# Shaping a minibinder against MftE

An arginine on a helix of MftE, a putative mycofactocin system creatinine amidohydrolase family protein from Actinomycetota, offers a binder both a positive charge and a long, nonpolar stem. A 90-residue helical minibinder is modelled against the site around it.

Target sequence: MPERPDQHPLDDSARLVDRTWPTVGTPFLLVPVGATEQHGPHLPLDVDATIAQTVADRLAARSRDRGDDAVVAPLIAFGSSGEHQDFPGTLSIGTAALQLMLIELGRSASSWAPRVVFVNAHGGNLDALVASVRVLRSEGRDAAWLPCAADDGGRHDAHAGYDETSIMAHLRAPAIRFDRFEPGATDPITALLPRLRTGGVRAVSPNGVLGDPRGASAEAGEQLLATIVDAAWRRLTGVVADDGRLVPAAGDRGGTDD

Starting binder: MSLKERLREIAKSNGADEAIDEMVEVVVEELEEIKKNGNLTPFSTIDLLEEMFDVAEEYGFDPEEAMELVMERLDDDLRDEVIEFLDMMI

Co-folded model of the target and the binder:
Amino acid sequence: MPERPDQHPLDDSARLVDRTWPTVGTPFLLVPVGATEQHGPHLPLDVDATIAQTVADRLAARSRDRGDDAVVAPLIAFGSSGEHQDFPGTLSIGTAALQLMLIELGRSASSWAPRVVFVNAHGGNLDALVASVRVLRSEGRDAAWLPCAADDGGRHDAHAGYDETSIMAHLRAPAIRFDRFEPGATDPITALLPRLRTGGVRAVSPNGVLGDPRGASAEAGEQLLATIVDAAWRRLTGVVADDGRLVPAAGDRGGTDD
Amino acid sequence: MSLKERLREIAKSNGADEAIDEMVEVVVEELEEIKKNGNLTPFSTIDLLEEMFDVAEEYGFDPEEAMELVMERLDDDLRDEVIEFLDMMI
Repeated sequence: MPERPDQHPLDDSARLVDRTWPTVGTPFLLVPVGATEQHGPHLPLDVDATIAQTVADRLAARSRDRGDDAVVAPLIAFGSSGEHQDFPGTLSIGTAALQLMLIELGRSASSWAPRVVFVNAHGGNLDALVASVRVLRSEGRDAAWLPCAADDGGRHDAHAGYDETSIMAHLRAPAIRFDRFEPGATDPITALLPRLRTGGVRAVSPNGVLGDPRGASAEAGEQLLATIVDAAWRRLTGVVADDGRLVPAAGDRGGTDD
Repeated sequence: MSLKERLREIAKSNGADEAIDEMVEVVVEELEEIKKNGNLTPFSTIDLLEEMFDVAEEYGFDPEEAMELVMERLDDDLRDEVIEFLDMMI
């Protein structure tokens, strides 16, 4: 058996696009799903894309540290963001187009990847994700999705507030307009949901913020992102629920096996 | 009879205050039943709530009031679960 490795440094990359076709192998695939949408006057339009990419990258790194070949697909930078469409800069492709894209991408990936996991950072994408994963699984493909969300009940706000601003202060501080922090709609999500459904974000919050970015910090963002990645890891290594969502295995928090 | 059809019958048959209370009671019971059967997911939760919102809008009732009443009447564990699922979808 010839054992001479003629490897290029990128042949083993965690980013799919850095490999060439003979060296792709049979990795499982993480597909970051973000959006291009308003995040208040202080954050760039790619917050969800940034978070999805970062979480997917860290999940791939953890998988590879334990000997599993995992790669990250090109970011899906356009999502279903119709609730933000009244704000300039939002680029929504709508639920129907996103659903078709995810289905066809999953079909294509399944021809060579034994598993495809959509790593989603935007709530507006969920209808498309659930529907597309259901189709893919009905076709016998190992497809699933997981959210970029903590599972400890520590959420502060729904959109462009303390949490996302802190994460972005950690990841991309130069992109933040620190002099533009203003609170938006600070009502509980349960009070906001019916209004968001009928009027979109602009009707509820003229500045586009659902929460309050004041007090956000890079330190808080680093901690929250670590919590989100840990929760995503427990989901990735857990089981697939009936709706295609990855959930932690029973007793995940207890760690009885050491 | 579908959940939406049940809610429509309530909306047709009652004064506004009584209709909202009865609709809310039915929605709480359905959430409890879905949880009992192991079928409570982000999708089933949102789908159920949207049926309530659709009927409320159709008959001119305040969906924010209905949502508030649902959340008040859920037990603490179910309320927390519903909030967690809503957080995923926003």

All structures are computed, and so is every verdict on whether binding rises, falls or holds. Mutations are always in the binder, and each trial is compared with the baseline, the best design so far.

At the start, binder helix 3 meets that arginine, target Arg197, with Glu50, Phe53, Asp54 and Glu57. Helix 4 lies along target Thr190, Pro194 and Arg195, while helix 5 reaches target Leu126, Pro147 and Leu193.

## The binder's tail and the helices around target Leu193

Trial 1. What follows from changing lysine 35 to serine and isoleucine 90 to valine? Lys35, in helix 2, has no lasting target contact, while the terminal Ile90 rests on target Ala158 and Ile189.

Result: The predicted effect is neutral, and the baseline stays. Val90 keeps the same partners and Ser35 finds none, suggesting that the tail tolerates a slightly smaller nonpolar residue.

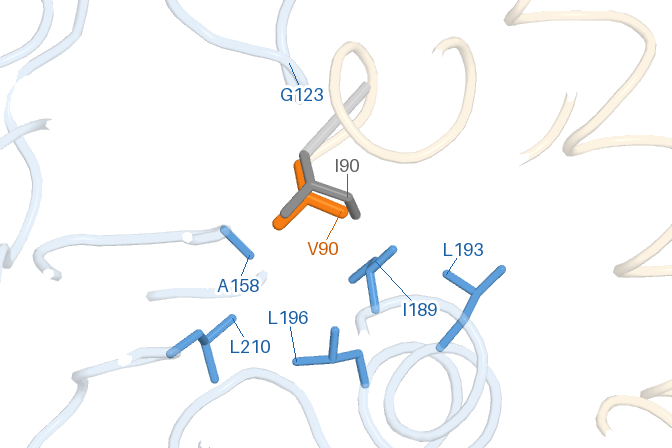
Isoleucine 90 to valine, with the old side chain gray, the new one orange, and target residues including Ala158 and Ile189 blue. Only one of the repeated predictions is pictured each time, with dashes for its possible hydrogen bonds; a bond that most other predictions lack is treated as absent in the text.

Trial 2. What about glutamate 64 to lysine, leucine 86 to glutamate and methionine 88 to glutamine? In helix 4, Glu64 touches target Pro194 and forms a salt bridge with Arg195. In helix 5, Leu86 meets target Leu193, and Met88 meets target Pro147 and Arg245.

Result: The predicted effect is strongly negative, so the mutations are dropped. The binder cannot be placed reliably. Reversing a paired charge and making nonpolar contacts polar are both plausible causes.

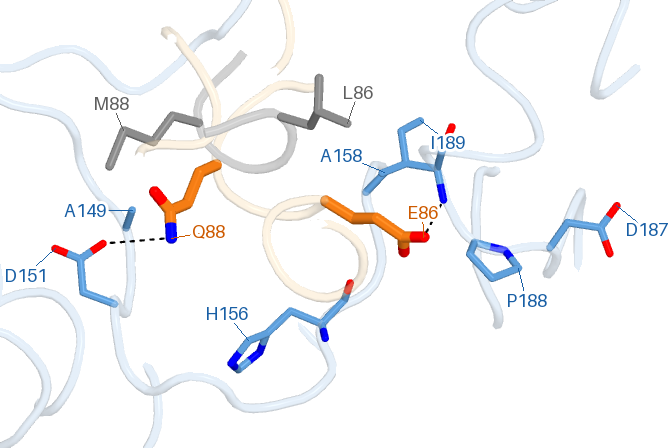
Methionine 88 to glutamine and leucine 86 to glutamate, with target Asp151, Ala158 and Ile189.

Trial 3. How does the binder take glutamate 64 to asparagine, glutamate 84 to arginine and leucine 86 to glutamine? Glu64 pairs with target Arg195, Glu84 in helix 5 grazes target Asp151, and Leu86 covers target Leu193.

Result: This set is discarded for a strongly negative predicted effect. Its pose is too uncertain to read, but the overlap with trial 2 suggests that Glu64, Leu86 or both matter.

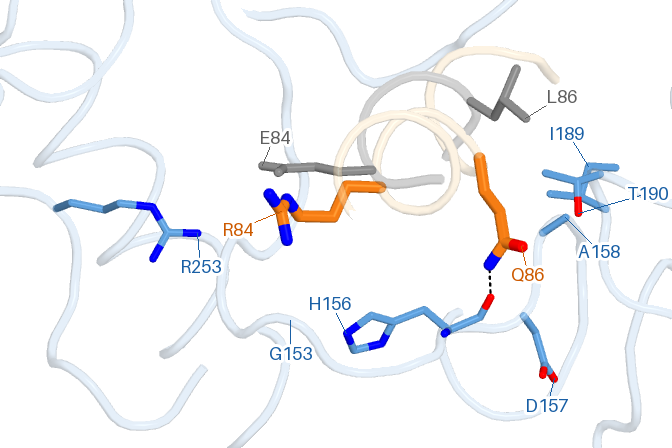
Leucine 86 to glutamine and glutamate 84 to arginine, with target Asp157, Ile189 and Thr190.

Trial 4. What comes of phenylalanine 53 to valine with methionine 88 to lysine? Phe53 spans target Leu193, Pro194 and Arg197, and Met88 lies against target Pro147 and Arg245.

Result: The predicted effect is negative, and the baseline holds. No dependable pose emerges. Valine may be too small to replace the ring, or lysine may repel target Arg245.

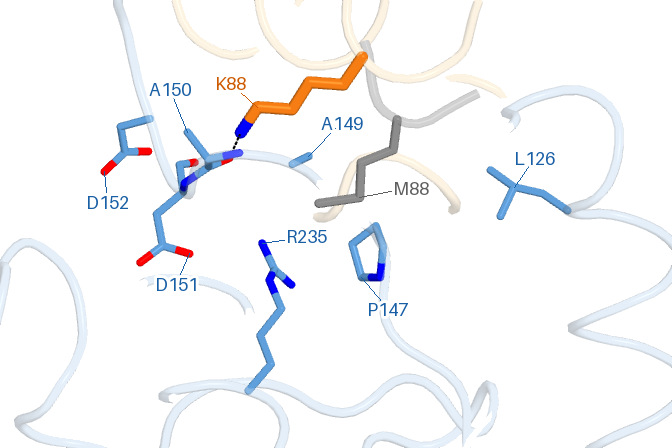
Methionine 88 to lysine, with target Leu126, Pro147 and Asp151.

## Beside target Arg155, Ala158 and Ile189

Trial 5. Does anything change with methionine 71 to asparagine and aspartate 87 to serine? Met71 in helix 4 leans on target Thr190, and Asp87 in helix 5 brushes target Arg155 and Ile189.

Result: Predicted binding is about the same, and neither mutation is kept. Asn71 only skims target Thr190, as Ser87 does target His156, Ala158 and Ile189. Close contact from Met71 therefore seems dispensable.

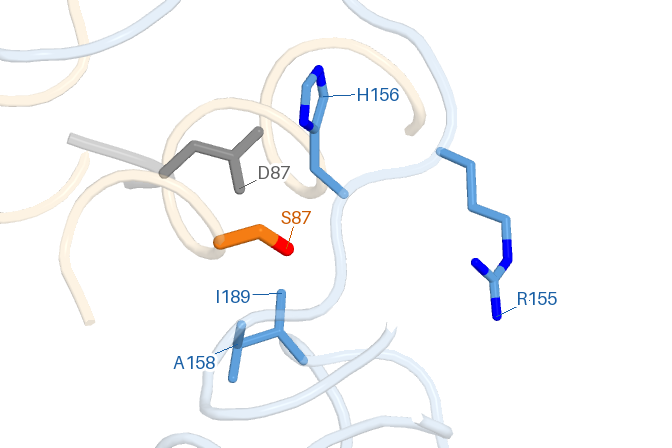
Aspartate 87 to serine, with target Arg155, His156, Ala158 and Ile189.

Trial 6. What if lysine 35 to serine accompanies aspartate 87 to lysine? Lys35 has no steady partner, and Asp87 only just reaches target Arg155 and Ile189.

Result: The predicted effect is positive, and both mutations enter the baseline. Lys87 lies along target Arg155 and Ala158 and hydrogen bonds to the arginine's backbone. Binder Ile46, Glu84 and Leu86 also gain contacts, while Pro42 leaves target Arg245. Since Ser35 still has no partner, the longer reach at position 87 is the likelier explanation.

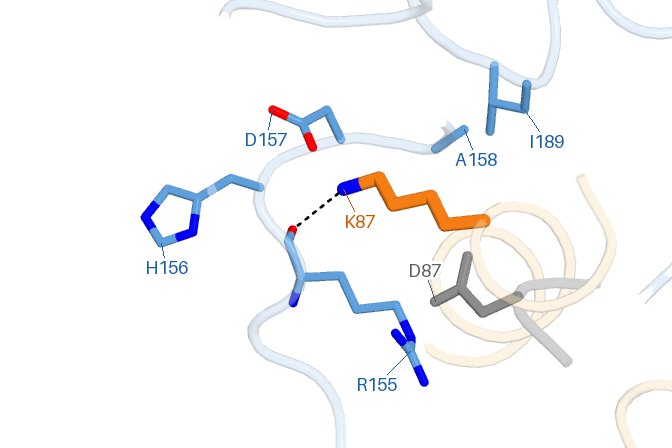
Aspartate 87 to lysine, with target Arg155, Ala158 and Ile189.

Trial 7. How do phenylalanine 43 to valine and lysine 87 to leucine fare? Phe43 in helix 3 sits on target Leu126 and Val130, while Lys87 holds target Arg155 and Ala158.

Result: A strongly positive predicted effect makes this the baseline. Val43 keeps only target Val130, and Leu87 gives up the hydrogen bond to settle against target Ala158 and Ile189. Leucine may suit that nonpolar patch, or valine may fit more easily than a ring; the trial cannot separate them.

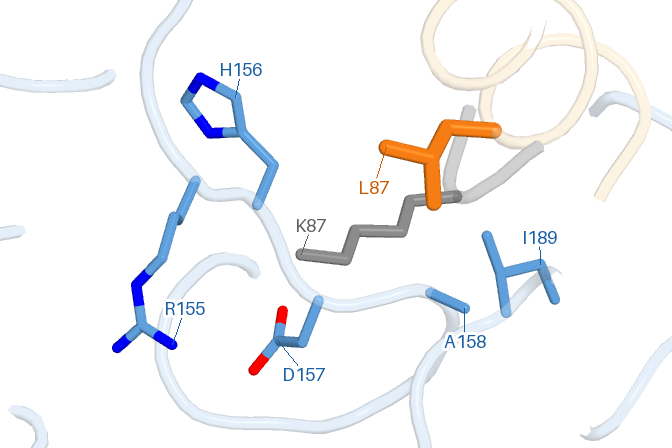
Lysine 87 to leucine, with target Arg155, Ala158 and Ile189.

## Along target Thr190 and Leu193

Trial 8. What happens with isoleucine 46 to phenylalanine, glutamate 57 to threonine and leucine 86 to phenylalanine? Ile46 in helix 3 and Leu86 both touch target Leu193, and Glu57 forms a salt bridge with target Arg197.

Result: The predicted effect is strongly negative, and the baseline stands. Both rings reach target Leu193, with Phe86 also meeting target Ile189 and Thr190, but Thr57 has no partner. Binder Val43, Phe53 and Leu87 lose contacts, so the added bulk may disturb the surrounding fit.

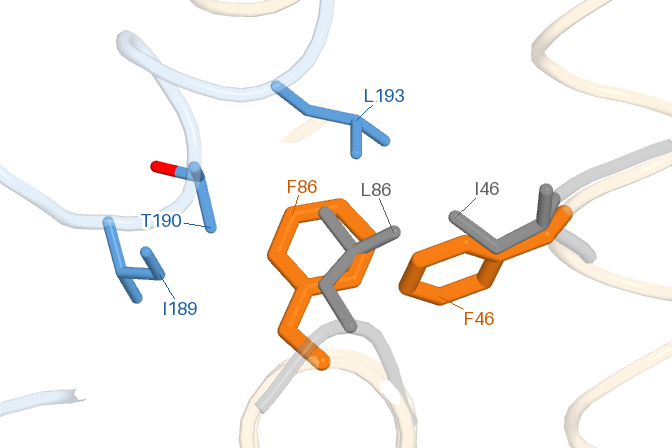
Leucine 86 to phenylalanine and isoleucine 46 to phenylalanine, with target Ile189, Thr190 and Leu193.

Trial 9. What about methionine 67 to histidine and aspartate 77 to tyrosine? Met67 in helix 4 rests on target Thr190, while Asp77 in helix 5 makes no lasting contact.

Result: The pair is set aside, its predicted effect strongly negative. His67 still meets target Thr190, Tyr77 grazes target Arg253, and binder Leu87 loses target Ala158. These modest shifts do not explain so large a drop.

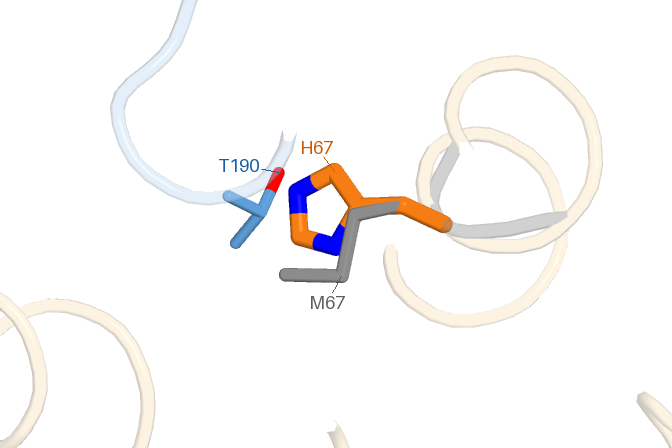
Methionine 67 to histidine beside target Thr190, with the old binder laid onto the new pose.

## Helix 5 and the tail

Trial 10. What do aspartate 80 to histidine and phenylalanine 85 to arginine do? Asp80 has no regular target partner, and Phe85 lies against target Arg245.

Result: Their predicted effect is strongly negative, and neither is retained. His80 stays unengaged, while Arg85 puts a positive charge close to target Arg245. Replacing a ring's contact with repulsion is the likely cost.

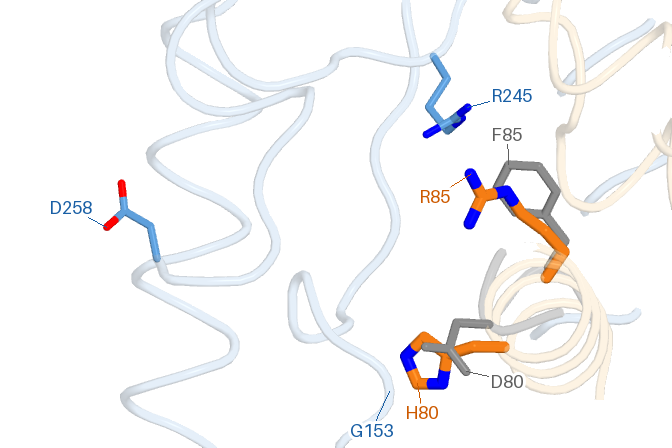
Phenylalanine 85 to arginine and aspartate 80 to histidine, with target Gly153, Arg245 and Asp258.

Trial 11. How does the design respond to leucine 87 to phenylalanine, methionine 89 to phenylalanine and isoleucine 90 to arginine? Leu87 touches target Ala158 and Ile189, Met89 touches target Leu126, and Ile90 touches target Ile189.

Result: The predicted effect is negative, leaving the baseline in place. Phe87 meets target His156, Asp157 and Ile189, and Phe89 keeps target Leu126. Arg90 contacts target Ala158 and makes a backbone hydrogen bond with target Gly123. Binder Leu86 loses target Leu193, perhaps because its larger neighbours displace it.

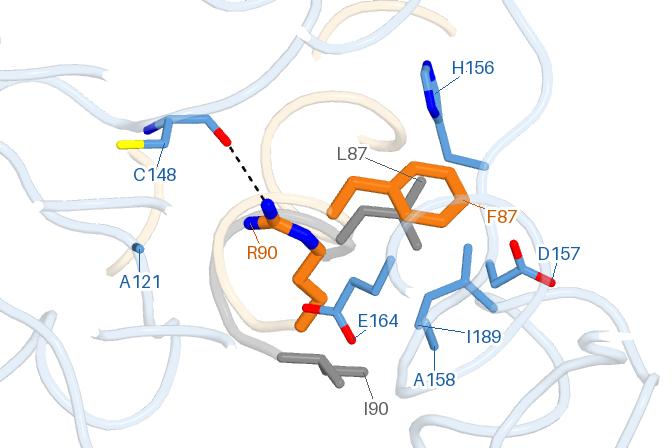
Isoleucine 90 to arginine and leucine 87 to phenylalanine, with target His156, Asp157, Ala158 and Ile189.

## Helix 3 and target Arg197

Trial 12. What follows from threonine 41 to valine and phenylalanine 53 to tyrosine? Thr41, in a loop, meets target Asp243, and Phe53 covers target Leu193, Pro194 and Arg197.

Result: A strongly negative predicted effect rules out the pair. Val41 keeps its partner, but Tyr53 retains only target Pro194. Binder Asp54 and Glu57 lose their salt bridges to target Arg197, although binder Glu50 gains one. The added hydroxyl may fit poorly on this largely nonpolar surface, though Val41 could share the blame.

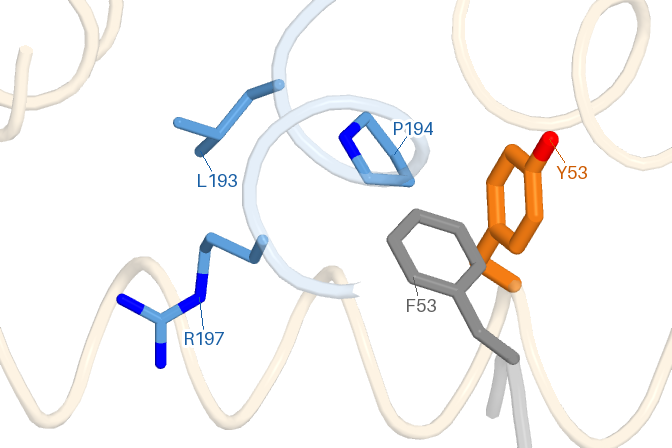
Phenylalanine 53 to tyrosine, with target Leu193, Pro194 and Arg197.

Trial 13. What comes of isoleucine 46 to leucine, glutamate 57 to arginine and glutamate 84 to lysine? Ile46 touches target Leu193. In this baseline, Glu57 and Glu84 form salt bridges with target Arg197 and Arg235, respectively.

Result: The predicted effect is positive, and all three join the baseline. Leu46 reaches target Leu193 and Arg197, Arg57 hydrogen bonds to the backbone of target Pro194 and lies against Thr198, and Lys84 brushes target Asp151. The new contacts may outweigh the lost salt bridges, including that of binder Asp54, but no single mutation can take the credit.

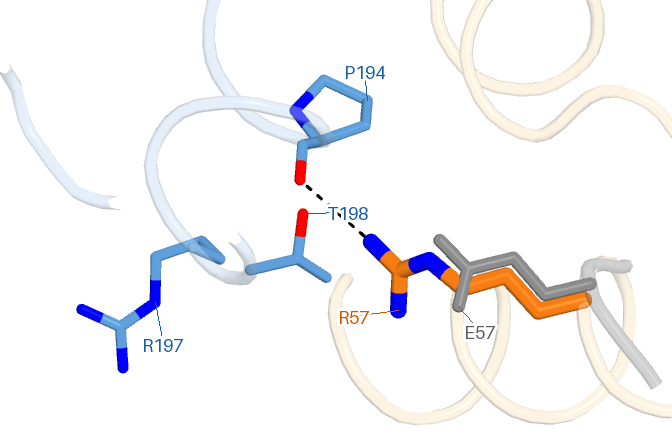
Glutamate 57 to arginine, with target Pro194, Arg197 and Thr198.

Trial 14. What about serine 44 to arginine in helix 3 and aspartate 80 to lysine in helix 5? Neither old residue consistently touches the target.

Result: With a neutral predicted effect, the baseline is unchanged. Neither new side chain finds a partner, which probably explains why the added charge matters little.

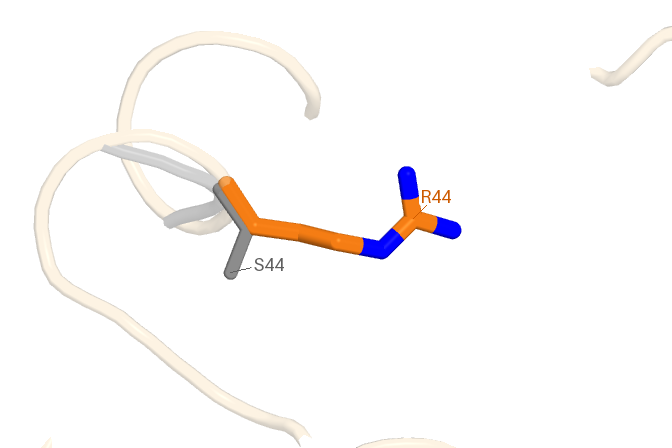
Serine 44 to arginine, with no target residue near enough to be drawn.

## The binder's prolines and the target's Arg155 loop

Trial 15. How do proline 42 to alanine, proline 63 to glutamate and leucine 87 to serine fare? Pro42 in helix 3 meets target Arg245, and Pro63 in helix 4 meets target Pro194. Leu87 now contacts target Arg155, Ala158 and Ile189, with a backbone hydrogen bond to the arginine.

Result: The predicted effect is strongly negative, so none is kept. Glu63 still meets target Pro194, but Ala42 only grazes target Leu126, and Ser87 hardly reaches the leucine's partners. Binder Thr41, Val43 and Arg57 also lose interactions, suggesting a general loosening.

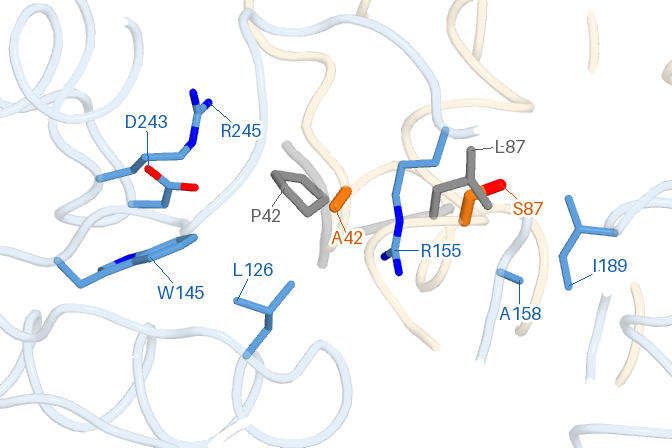
Leucine 87 to serine and proline 42 to alanine, with target Leu126, Arg155, Ala158, Ile189 and Arg245.

Trial 16. What happens with glutamate 50 to aspartate and leucine 87 to lysine? Glu50 lies along target Arg197 and pairs with its charge, while Leu87 sits among target Arg155, Ala158 and Ile189.

Result: The predicted effect is neutral, and the baseline remains. Asp50 preserves the salt bridge, while Lys87 touches target Gly153 and hydrogen bonds to the backbone of target Arg155. Lysine thus seems able to stand in for leucine, hinting that Val43 contributes to the gain in trial 7.

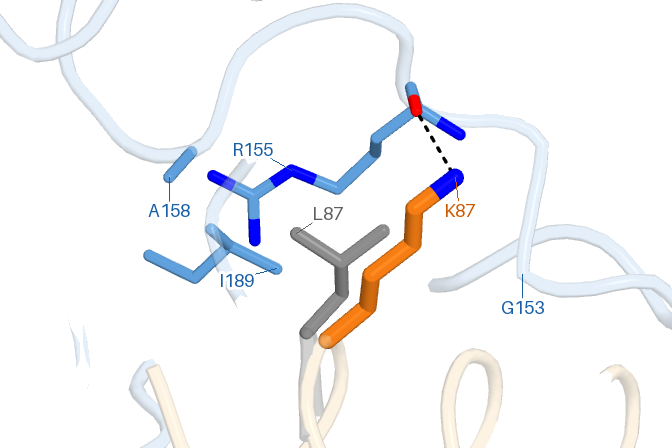
Leucine 87 to lysine, with target Gly153, Arg155, Ala158 and Ile189.

## The whole interface

The best design comes from trial 13, and its predicted binding is far better than the start's. It carries lysine 35 to serine, phenylalanine 43 to valine, isoleucine 46 to leucine, glutamate 57 to arginine, glutamate 84 to lysine and aspartate 87 to leucine. Its interface is modelled with confidence, although binder Asp47 sits near the like charge of target Asp127.

Final binder: MSLKERLREIAKSNGADEAIDEMVEVVVEELEEISKNGNLTPVSTLDLLEEMFDVAREYGFDPEEAMELVMERLDDDLRDEVIKFLLMMI

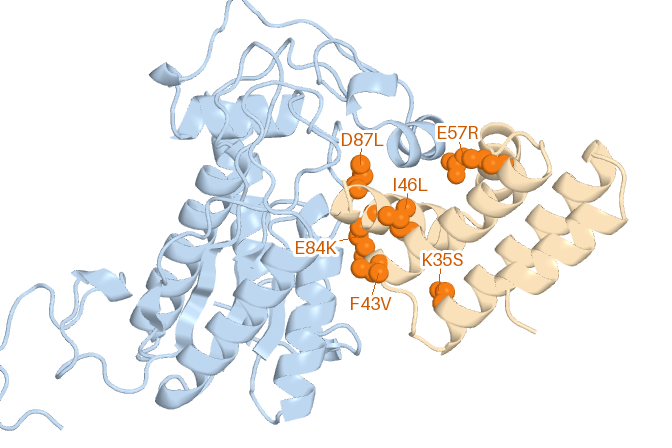
The final complex, with the target pale blue, the binder pale orange and side chains that differ from the start as orange spheres.

What does this target want from a binder? The predictions favor nonpolar cover for target Leu193 and Pro194, supplied by binder Leu46, Phe53, Pro63 and Leu86. Around it, they favor a small nonpolar residue at binder position 43, Met67 against target Thr190, and Phe85 against target Arg245. Position 87 appears to need a fairly long, non-aromatic side chain, either leucine or lysine, beside the target's Arg155 loop.

The favored polar contacts are acids at binder positions 50 and 64, facing target Arg197 and Arg195, and Arg57 reaching the backbone of target Pro194.

Because the mutations come in groups, the warnings remain inferences. The predictions disfavor designs with polar residues at binder position 86, valine or tyrosine at 53, added rings at 46, 86 or 87, or a positive charge beside target Arg245.